Designing a minibinder for a YwqK family antitoxin

The target is a toxin-antitoxin system YwqK family antitoxin from Actinomycetes.

Target sequence: MTRNKAHEPRVGAAPESPNTLDDQGRKTGQWTEPDPHGGVMVGNYDESERHGTWRHYSLDGRLRSEGPYEHGVLHGTWTWYRANGALLQRGNIDRDVKHGRWERWDAQGRPLDAGEYDHGRKSGEWIAYNPDGTVKAVKQHRTKQ

Starting binder sequence: MSLAEKLFTDEKVKKIKKYLSDKMIKKLKKMAKNGASAYDLIDEIDESGNDNSSIAIWKLLFE

Modelled complex:
């Protein structure tokens, strides 16, 4: 476990937010709120629905995930980070489902694998990598018509 | 109880069963009891071939 070493706060630690309610008591604008699992979440609400870019931070201020919502559903490009700050995975989401290109990395920032999803299912060619960057394996997944 | 273990309340397990087998849920509970984070659990779901479920589970964990 790497917790014996003190971590410096990262640039871009969670900001304070107005945490505003509109006239009808609904969340609006930028909010900073506790993550139920021990971190902090920052993003915008529109009529109590998450909208726009949301960021999740661990208590030490490190960014753990970042990506957009469209009125309460995940959409667009999402990025997840490991506790040590290295990229974990990044990919496209269409209405809460993996869709499009996806990439994963190991704890040292080296590629692990990459490929495409078609609405939640791996599709086409998936490439896994050795730590030295050479191809470890290529797997073909059924392309759905 | 760890933070990850708090994710496996009876109510949440009911919802998670829509996406994961009982065997997988038991494995994830064991990982959480042994100190795995919620992010580690999502990685395991992805590695096990439950790729289409991991976003839905992530929403249950973080929303």
């Amino acid at each position: 476990m790497t917790r014996n070493k003190a971590h410096e706060p990262r640039v871009g630690a969670a900001p304070e937010s107005p945490n505003t309610l509109d006239d009808q008591g609904r969340k609006t604008g930028q909010w900073t709120e506790p993550d139920p699992h021990g971190g902090v979440m920052v993003g915008n609400y529109d009529e109590s629905e998450r909208h726009g870019t949301w960021r999740h931070y661990s208590l030490d201020g490190r960014l753990r995930s970042e990506g957009p919502y469209e009125h309460g559903v995940l959409h667009g490009t999402w990025t997840w980070y490991r506790a040590n700050g290295a990229l974990l995975q990044r990919g496209n989401i269409d209405r809460d489902v993996k869709h499009g290109r996806w990439e994963r990395w190991d704890a040292q920032g080296r590629p692990l694998d990459a490929g495409e999803y078609d609405h939640g299912r791996k599709s086409g060619e998936w490439i896994a990598y050795n730590p030295d960057g050479t191809v470890k394996a290529v797997k073909q997944h059924r392309t759905k018509q | 109880m760890s933070l990850a273990e708090k994710l496996f309340t009876d109510e949440k397990v009911k919802k998670i069963k829509k996406y994961l087998s009982d065997k997988m849920i038991k494995k994830l509970k064991k990982m959480a009891k042994n100190g795995a984070s919620a992010y580690d659990l999502i990685d395991e779901i992805d590695e096990s071939g439950n790729d289409n479920s991991s976003i839905a589970i992530w929403k249950l964990l973080f929303e």

All structures and effects on binding here are computed estimates, not measured results.

1. Binder K59 forms a salt bridge with target D96, packs against L74 and D96, and hydrogen-bonds to the G72 backbone. Is K59H predicted to strengthen or weaken binding? To weaken it greatly. The variant cannot be placed reliably on the target; histidine probably lacks the reach and charge to replace lysine. The starting design remains the template, the best design so far, on which each variant is built.

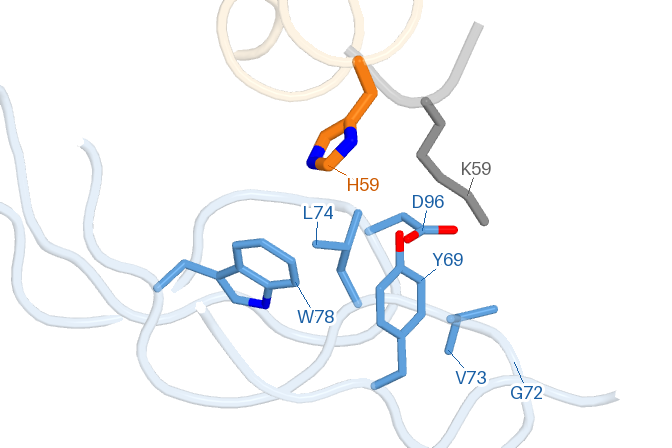
K59H, with the old side chain gray, the new one orange, and target residues including G72, L74 and D96 blue. The close-ups each come from a single predicted structure, whose polar contacts are dashed; the description keeps to bonds found in a majority of the models.

2. Binder K59 pairs with target D96, while binder F62 rests against target D35, H37 and H56. Is the binder improved by K59Q+F62K? It appears not; predicted binding worsens. No dependable pose emerges, and losing either the lysine's charge or the aromatic ring could be responsible.

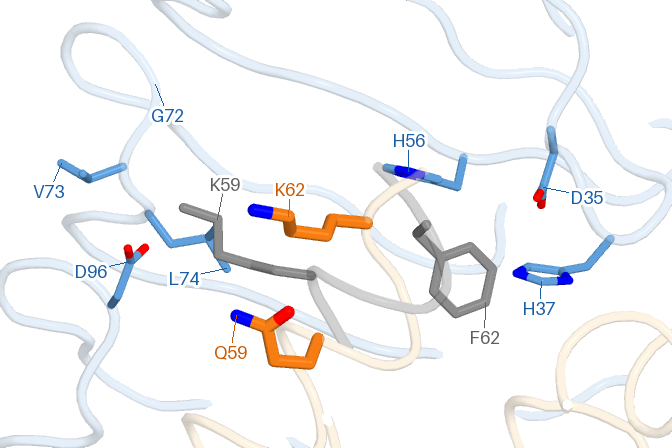
K59Q+F62K laid onto the template's pose, near target H37, H56, L74 and D96.

3. Binder N52 lies against target G120, their backbones hydrogen-bonded. What verdict describes the predicted effect of N52E on binding? Improvement. E52 packs against target G120 and R121 and forms a salt bridge with R121, so complementary charge probably helps. Binder D43 also gains salt bridges to target R82 and R104. This variant becomes the template.

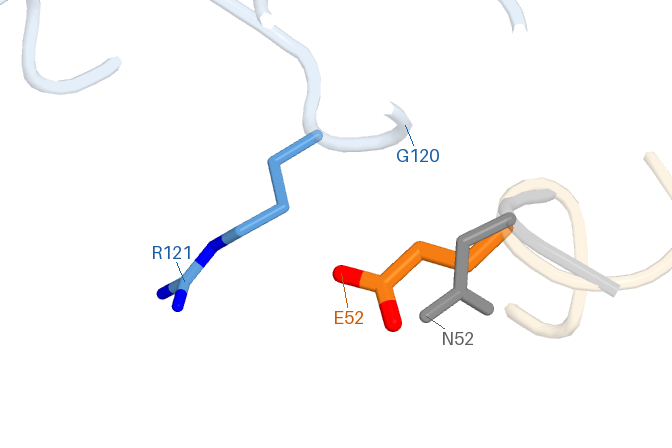
N52E beside target G120 and R121.

4. Binder L61 only grazes target P36 and H37. Could you say whether L61M is a favourable swap? It is predicted to be neutral, and the template stays. M61 hydrogen-bonds to target H37 through its backbone, while binder W58 loses its packing against target H56. The side chain at 61 seems to contribute little.

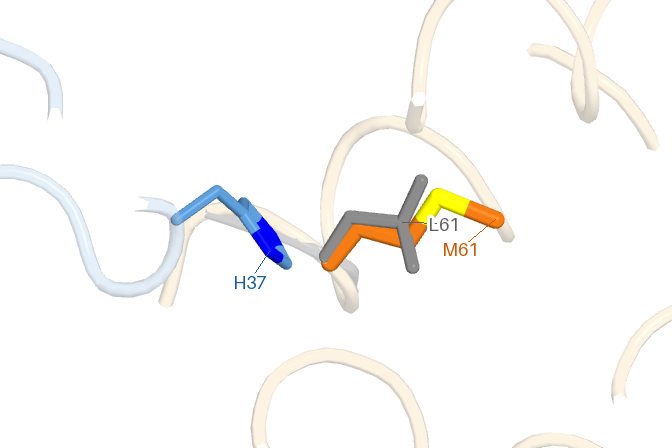
L61M beside target H37.

5. Binder D10 has no lasting target contact, whereas W58 nestles among target H56, L74, W78 and W80. Is D10P+W58Y expected to strengthen or weaken binding? To weaken it. P10 also makes no lasting contact, and Y58 hydrogen-bonds to target S65 but loses the packing against H56. The smaller ring may fill the site less well, or proline may disturb helix 2.

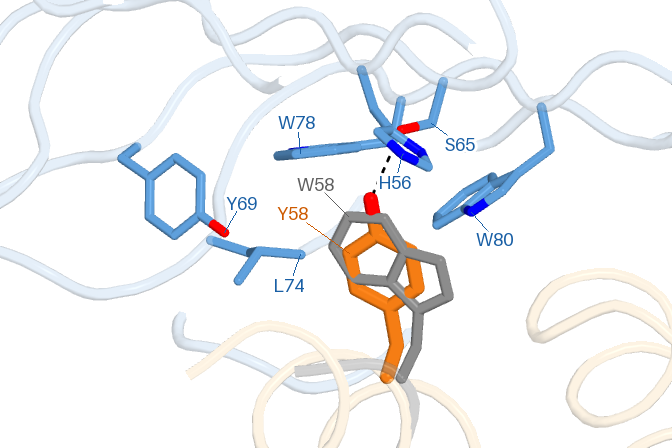
The W58Y swap of D10P+W58Y, among target H56, S65, L74, W78 and W80.

6. Binder I55 packs against target W80, I93, D96, K98 and W102, one helical turn from binder W58 and its largely aromatic site. Does I55P+W58Y improve the binder? It appears not; modelled binding worsens sharply. P55 reaches target V97 but loses W80 and W102, while Y58 hydrogen-bonds to target H56 and S65. Proline may both remove packing and strain helix 5, though its share is not isolated.

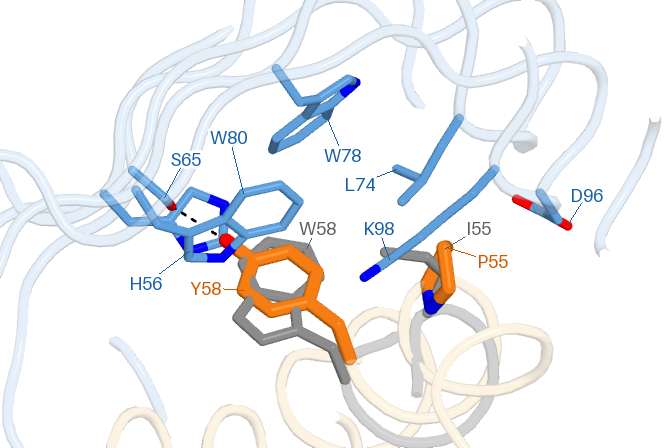
I55P+W58Y with target H56, S65, W78, W80, D96 and K98.

7. Binder D51 hydrogen-bonds to target Y117 and packs against it. What is the predicted consequence of D51N? Decline, and a steep one. N51 keeps the hydrogen bond but loses the packing. Since asparagine is nearly the same size, the missing negative charge is a plausible cause, with target K98 and K122 nearby.

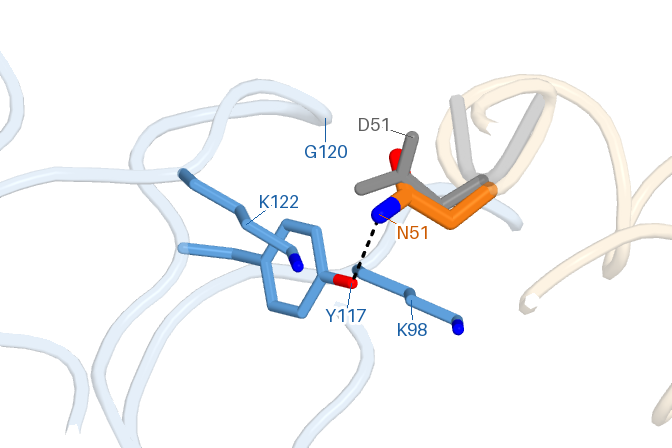
D51N near target K98, Y117, G120 and K122.

8. Binder I55 sits among target W80, I93, D96, K98 and W102. Would you call I55A favourable for binding? No, it is predicted to be unfavourable. A55 merely brushes target L74, I93, D96 and V97, and binder D43 loses its salt bridge to target R104. A methyl group is probably too small for this partly hydrophobic pocket.

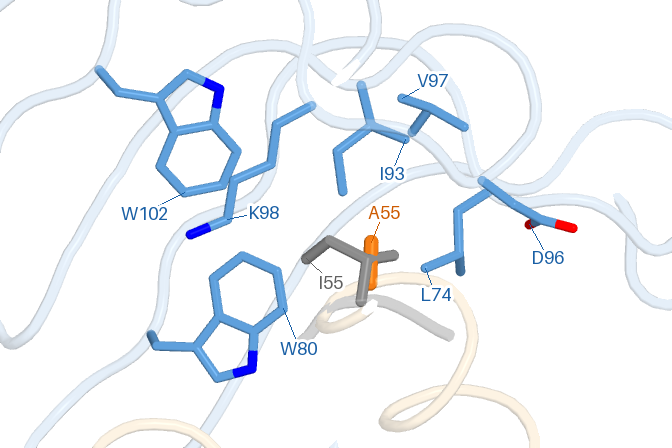
I55A among target W80, I93, D96, K98 and W102.

9. Binder E63, at the end of the chain, has only a glancing contact with target P36. Is E63V predicted to strengthen or weaken binding? To weaken it severely. The variant has no reliable pose, and so slight an original contact does not explain the loss.

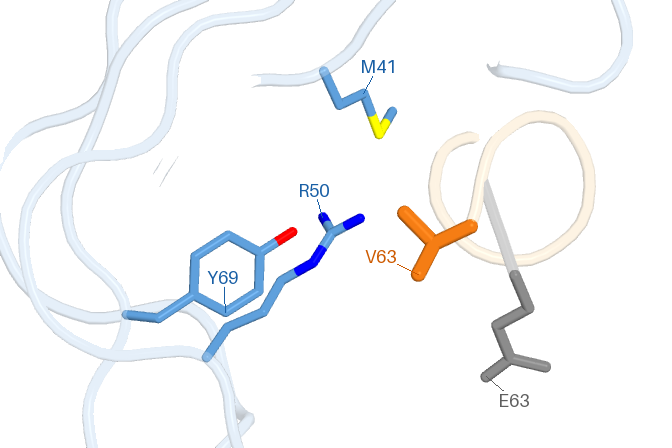
E63V with target M41, R50 and Y69.

10. Binder S37, in a loop, just reaches target R64, and binder W58 packs against target H56, L74, W78 and W80. Is the binder improved by S37K+W58Y? It appears not; predicted binding is far worse. No trustworthy complex is obtained. Lysine near target R64 might add repulsion to any cost of shrinking the ring.

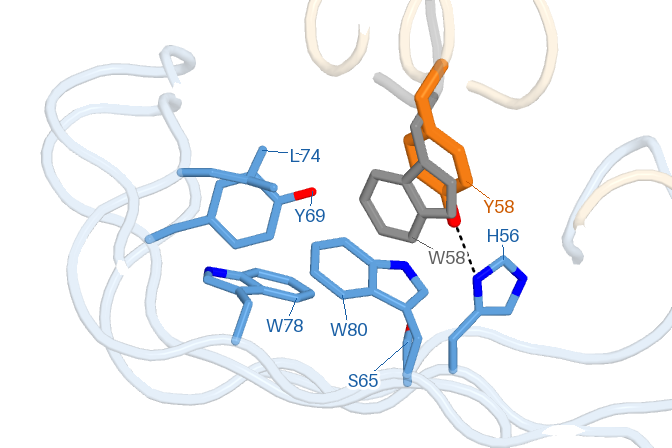
The W58Y swap of S37K+W58Y, with target H56, L74, W78 and W80.

11. Binder E52 packs against target G120 and forms a salt bridge with R121. Which word sums up the computed effect of E52R on binding? Decline. R52 still rests against G120 but puts a positive charge close to R121. Together with N52E, this suggests that the site prefers an acidic partner.

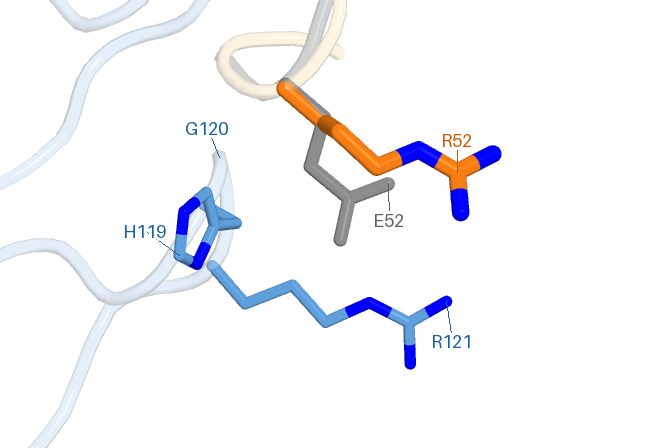
E52R beside target H119, G120 and R121.

12. Binder K6, in helix 1, skims target P36. Is K6E a favourable swap? No, the prediction is unfavourable. E6 only brushes target P36 and H37, which explains little. Farther away, binder D43 loses its salt bridge to target R82 and binder F62 its packing against target M41, so the cost may be indirect.

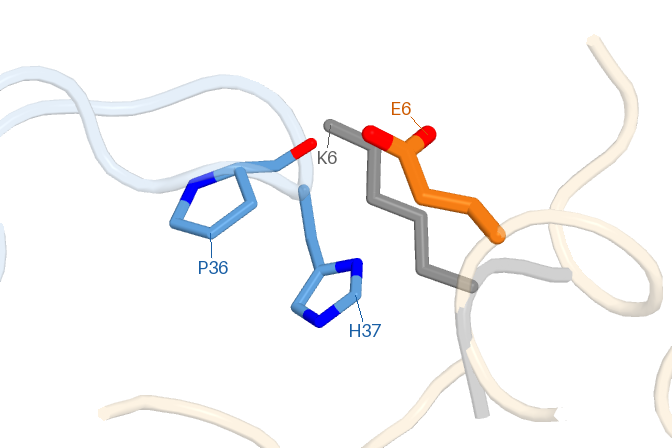
K6E near target P36 and H37.

13. Binder W58 lies against target H56, L74, W78 and W80. Is W58Y alone predicted to strengthen or weaken binding? To weaken it. Y58 hydrogen-bonds to target H56 and S65 and packs against H56 and W80, but loses L74 and W78. Every variant carrying this swap fares worse, suggesting that new hydrogen bonds do not make up for tryptophan's broad surface.

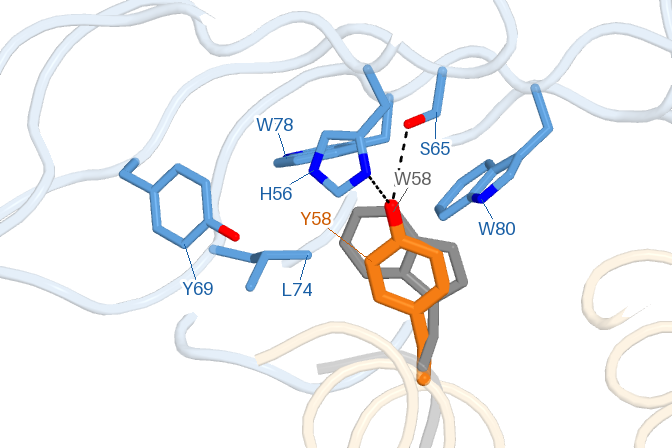
W58Y among target H56, S65, L74, W78 and W80.

14. Binder K6 and E63 each touch target P36 only lightly. Does K6Y+E63I improve the binder? It appears not; computed binding falls steeply. The variant cannot be positioned with confidence. Both variants with a hydrophobic residue at 63 do badly, hinting that a polar end matters, although K6Y may also contribute here.

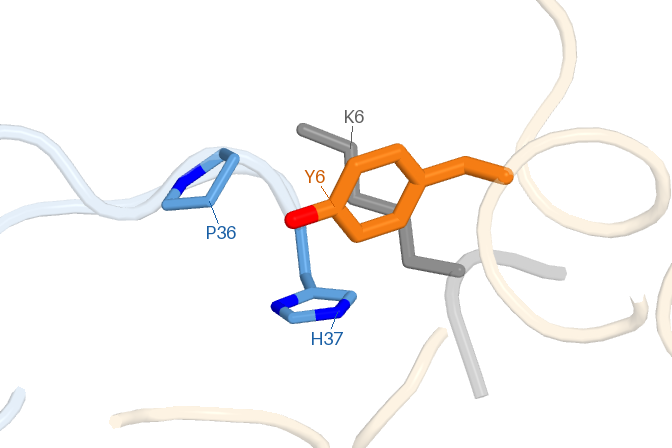
The K6Y swap of K6Y+E63I, near target P36 and H37.

15. Binder I16 makes no consistent target contact, while E47 packs against target R104 and forms a salt bridge with it. What verdict describes the predicted effect of I16M+E47D? Improvement. D47 keeps the salt bridge without the packing, M16 still makes no consistent contact, and binder I42 now packs against target W80. The shorter acid may seat helix 4 better, or methionine may adjust the fold. Both swaps enter the template.

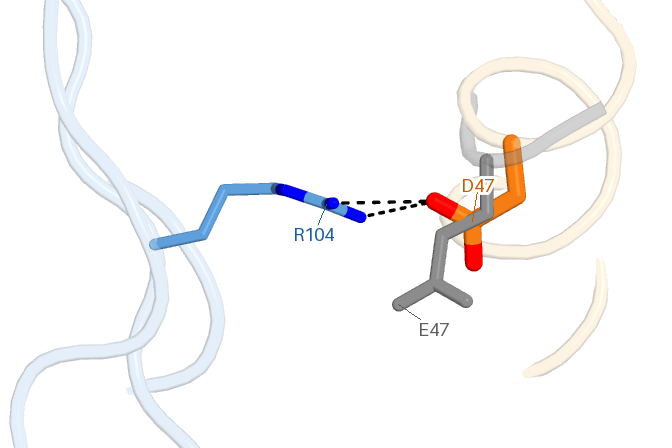
The E47D swap of I16M+E47D, beside target R104.

16. Binder Y39 packs against target R64 and W80. Could you say whether Y39F favours binding? It is predicted to be unfavourable. F39 keeps the same partners, so the contacts offer no explanation, though the missing hydroxyl may suit the polar surroundings of R64.

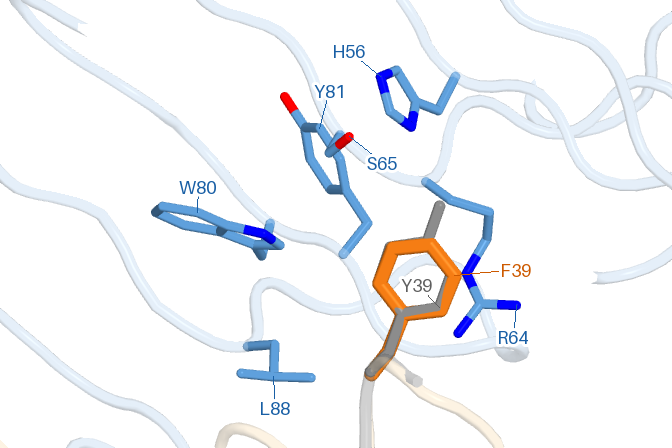
Y39F with target R64, S65, W80 and L88.

17. Binder D51 meets target Y117 through packing and a hydrogen bond. Is D51E expected to strengthen or weaken binding? To strengthen it. E51 retains the packing without the hydrogen bond. Set beside D51N, this suggests that negative charge and packing matter more than that bond. The template takes on D51E.

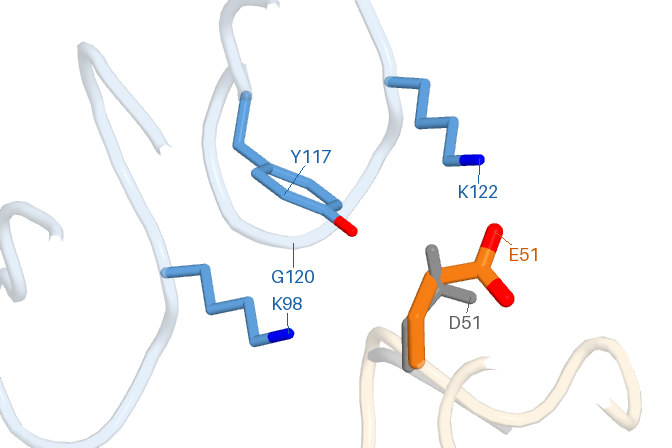
D51E near target K98, Y117, G120 and K122.

18. Binder L3 rests against target P36 and H37, and binder S54 hydrogen-bonds to target K98. Is the binder improved by L3S+S54E? It appears not; predicted binding worsens greatly. E54 gains a salt bridge to target K98 and a hydrogen bond to Q89, but S3 has no stable contact, and binder K6 and L7 lose their packing against target P36. Loosening helix 1 may be costly, or glutamate may crowd an already acidic binder face.

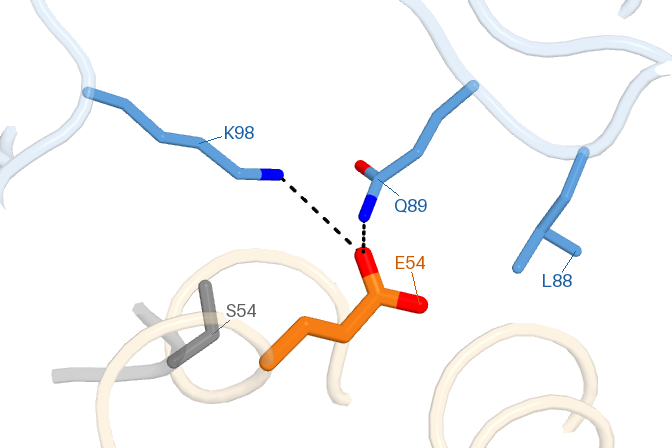
The S54E swap of L3S+S54E, with target L88, Q89 and K98.

19. In the current template, binder I42 only grazes target Q89. What is the modelled consequence of I42L for binding? Improvement. L42 packs against target W80 and Q89. Leucine branches farther from the backbone, which probably fits the same bulk more snugly to this surface. This variant becomes the template.

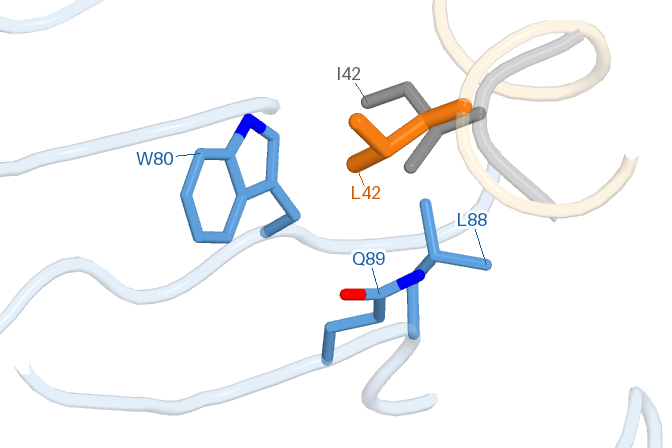
I42L beside target W80, L88 and Q89.

The best design overall carries I16M+I42L+E47D+D51E+N52E. It is predicted to bind far better than the starting design, and its interface is modelled with confidence.

Final binder sequence: MSLAEKLFTDEKVKKMKKYLSDKMIKKLKKMAKNGASAYDLLDEIDDSGNEESSIAIWKLLFE

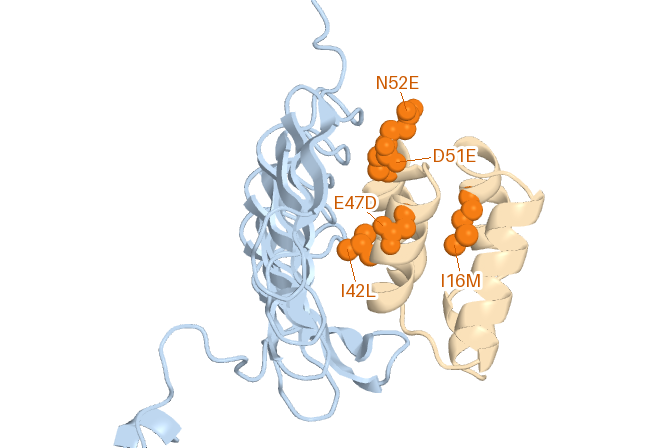
The whole final complex, with the target pale blue, the binder pale orange, and side chains that differ from the start as orange spheres.

The predictions favour a bulky, hydrophobic centre on binder helix 5: I55 against target W80, I93 and W102, and W58 against target L74, W78 and W80. Binder F62, never changed alone, covers target H37, M41 and H56. From helix 4, tyrosine at 39 and leucine at 42 suit target W80, while binder L3 and L7 lie against target P36.

Around this centre, they favour complementary charge: binder K59 for target D96, and binder D43, D46 and D47 for the target's basic R82, K98 and R104. Glutamate is preferred at binder positions 51 and 52, although the E52 salt bridge to target R121 is absent from the final model.

They disfavour shrinking binder I55 or W58, neutralising position 51, making 52 positive, and replacing K59. Swaps at binder K6 and E63 are also predicted to be costly, so a faint contact does not mean a position is free to change.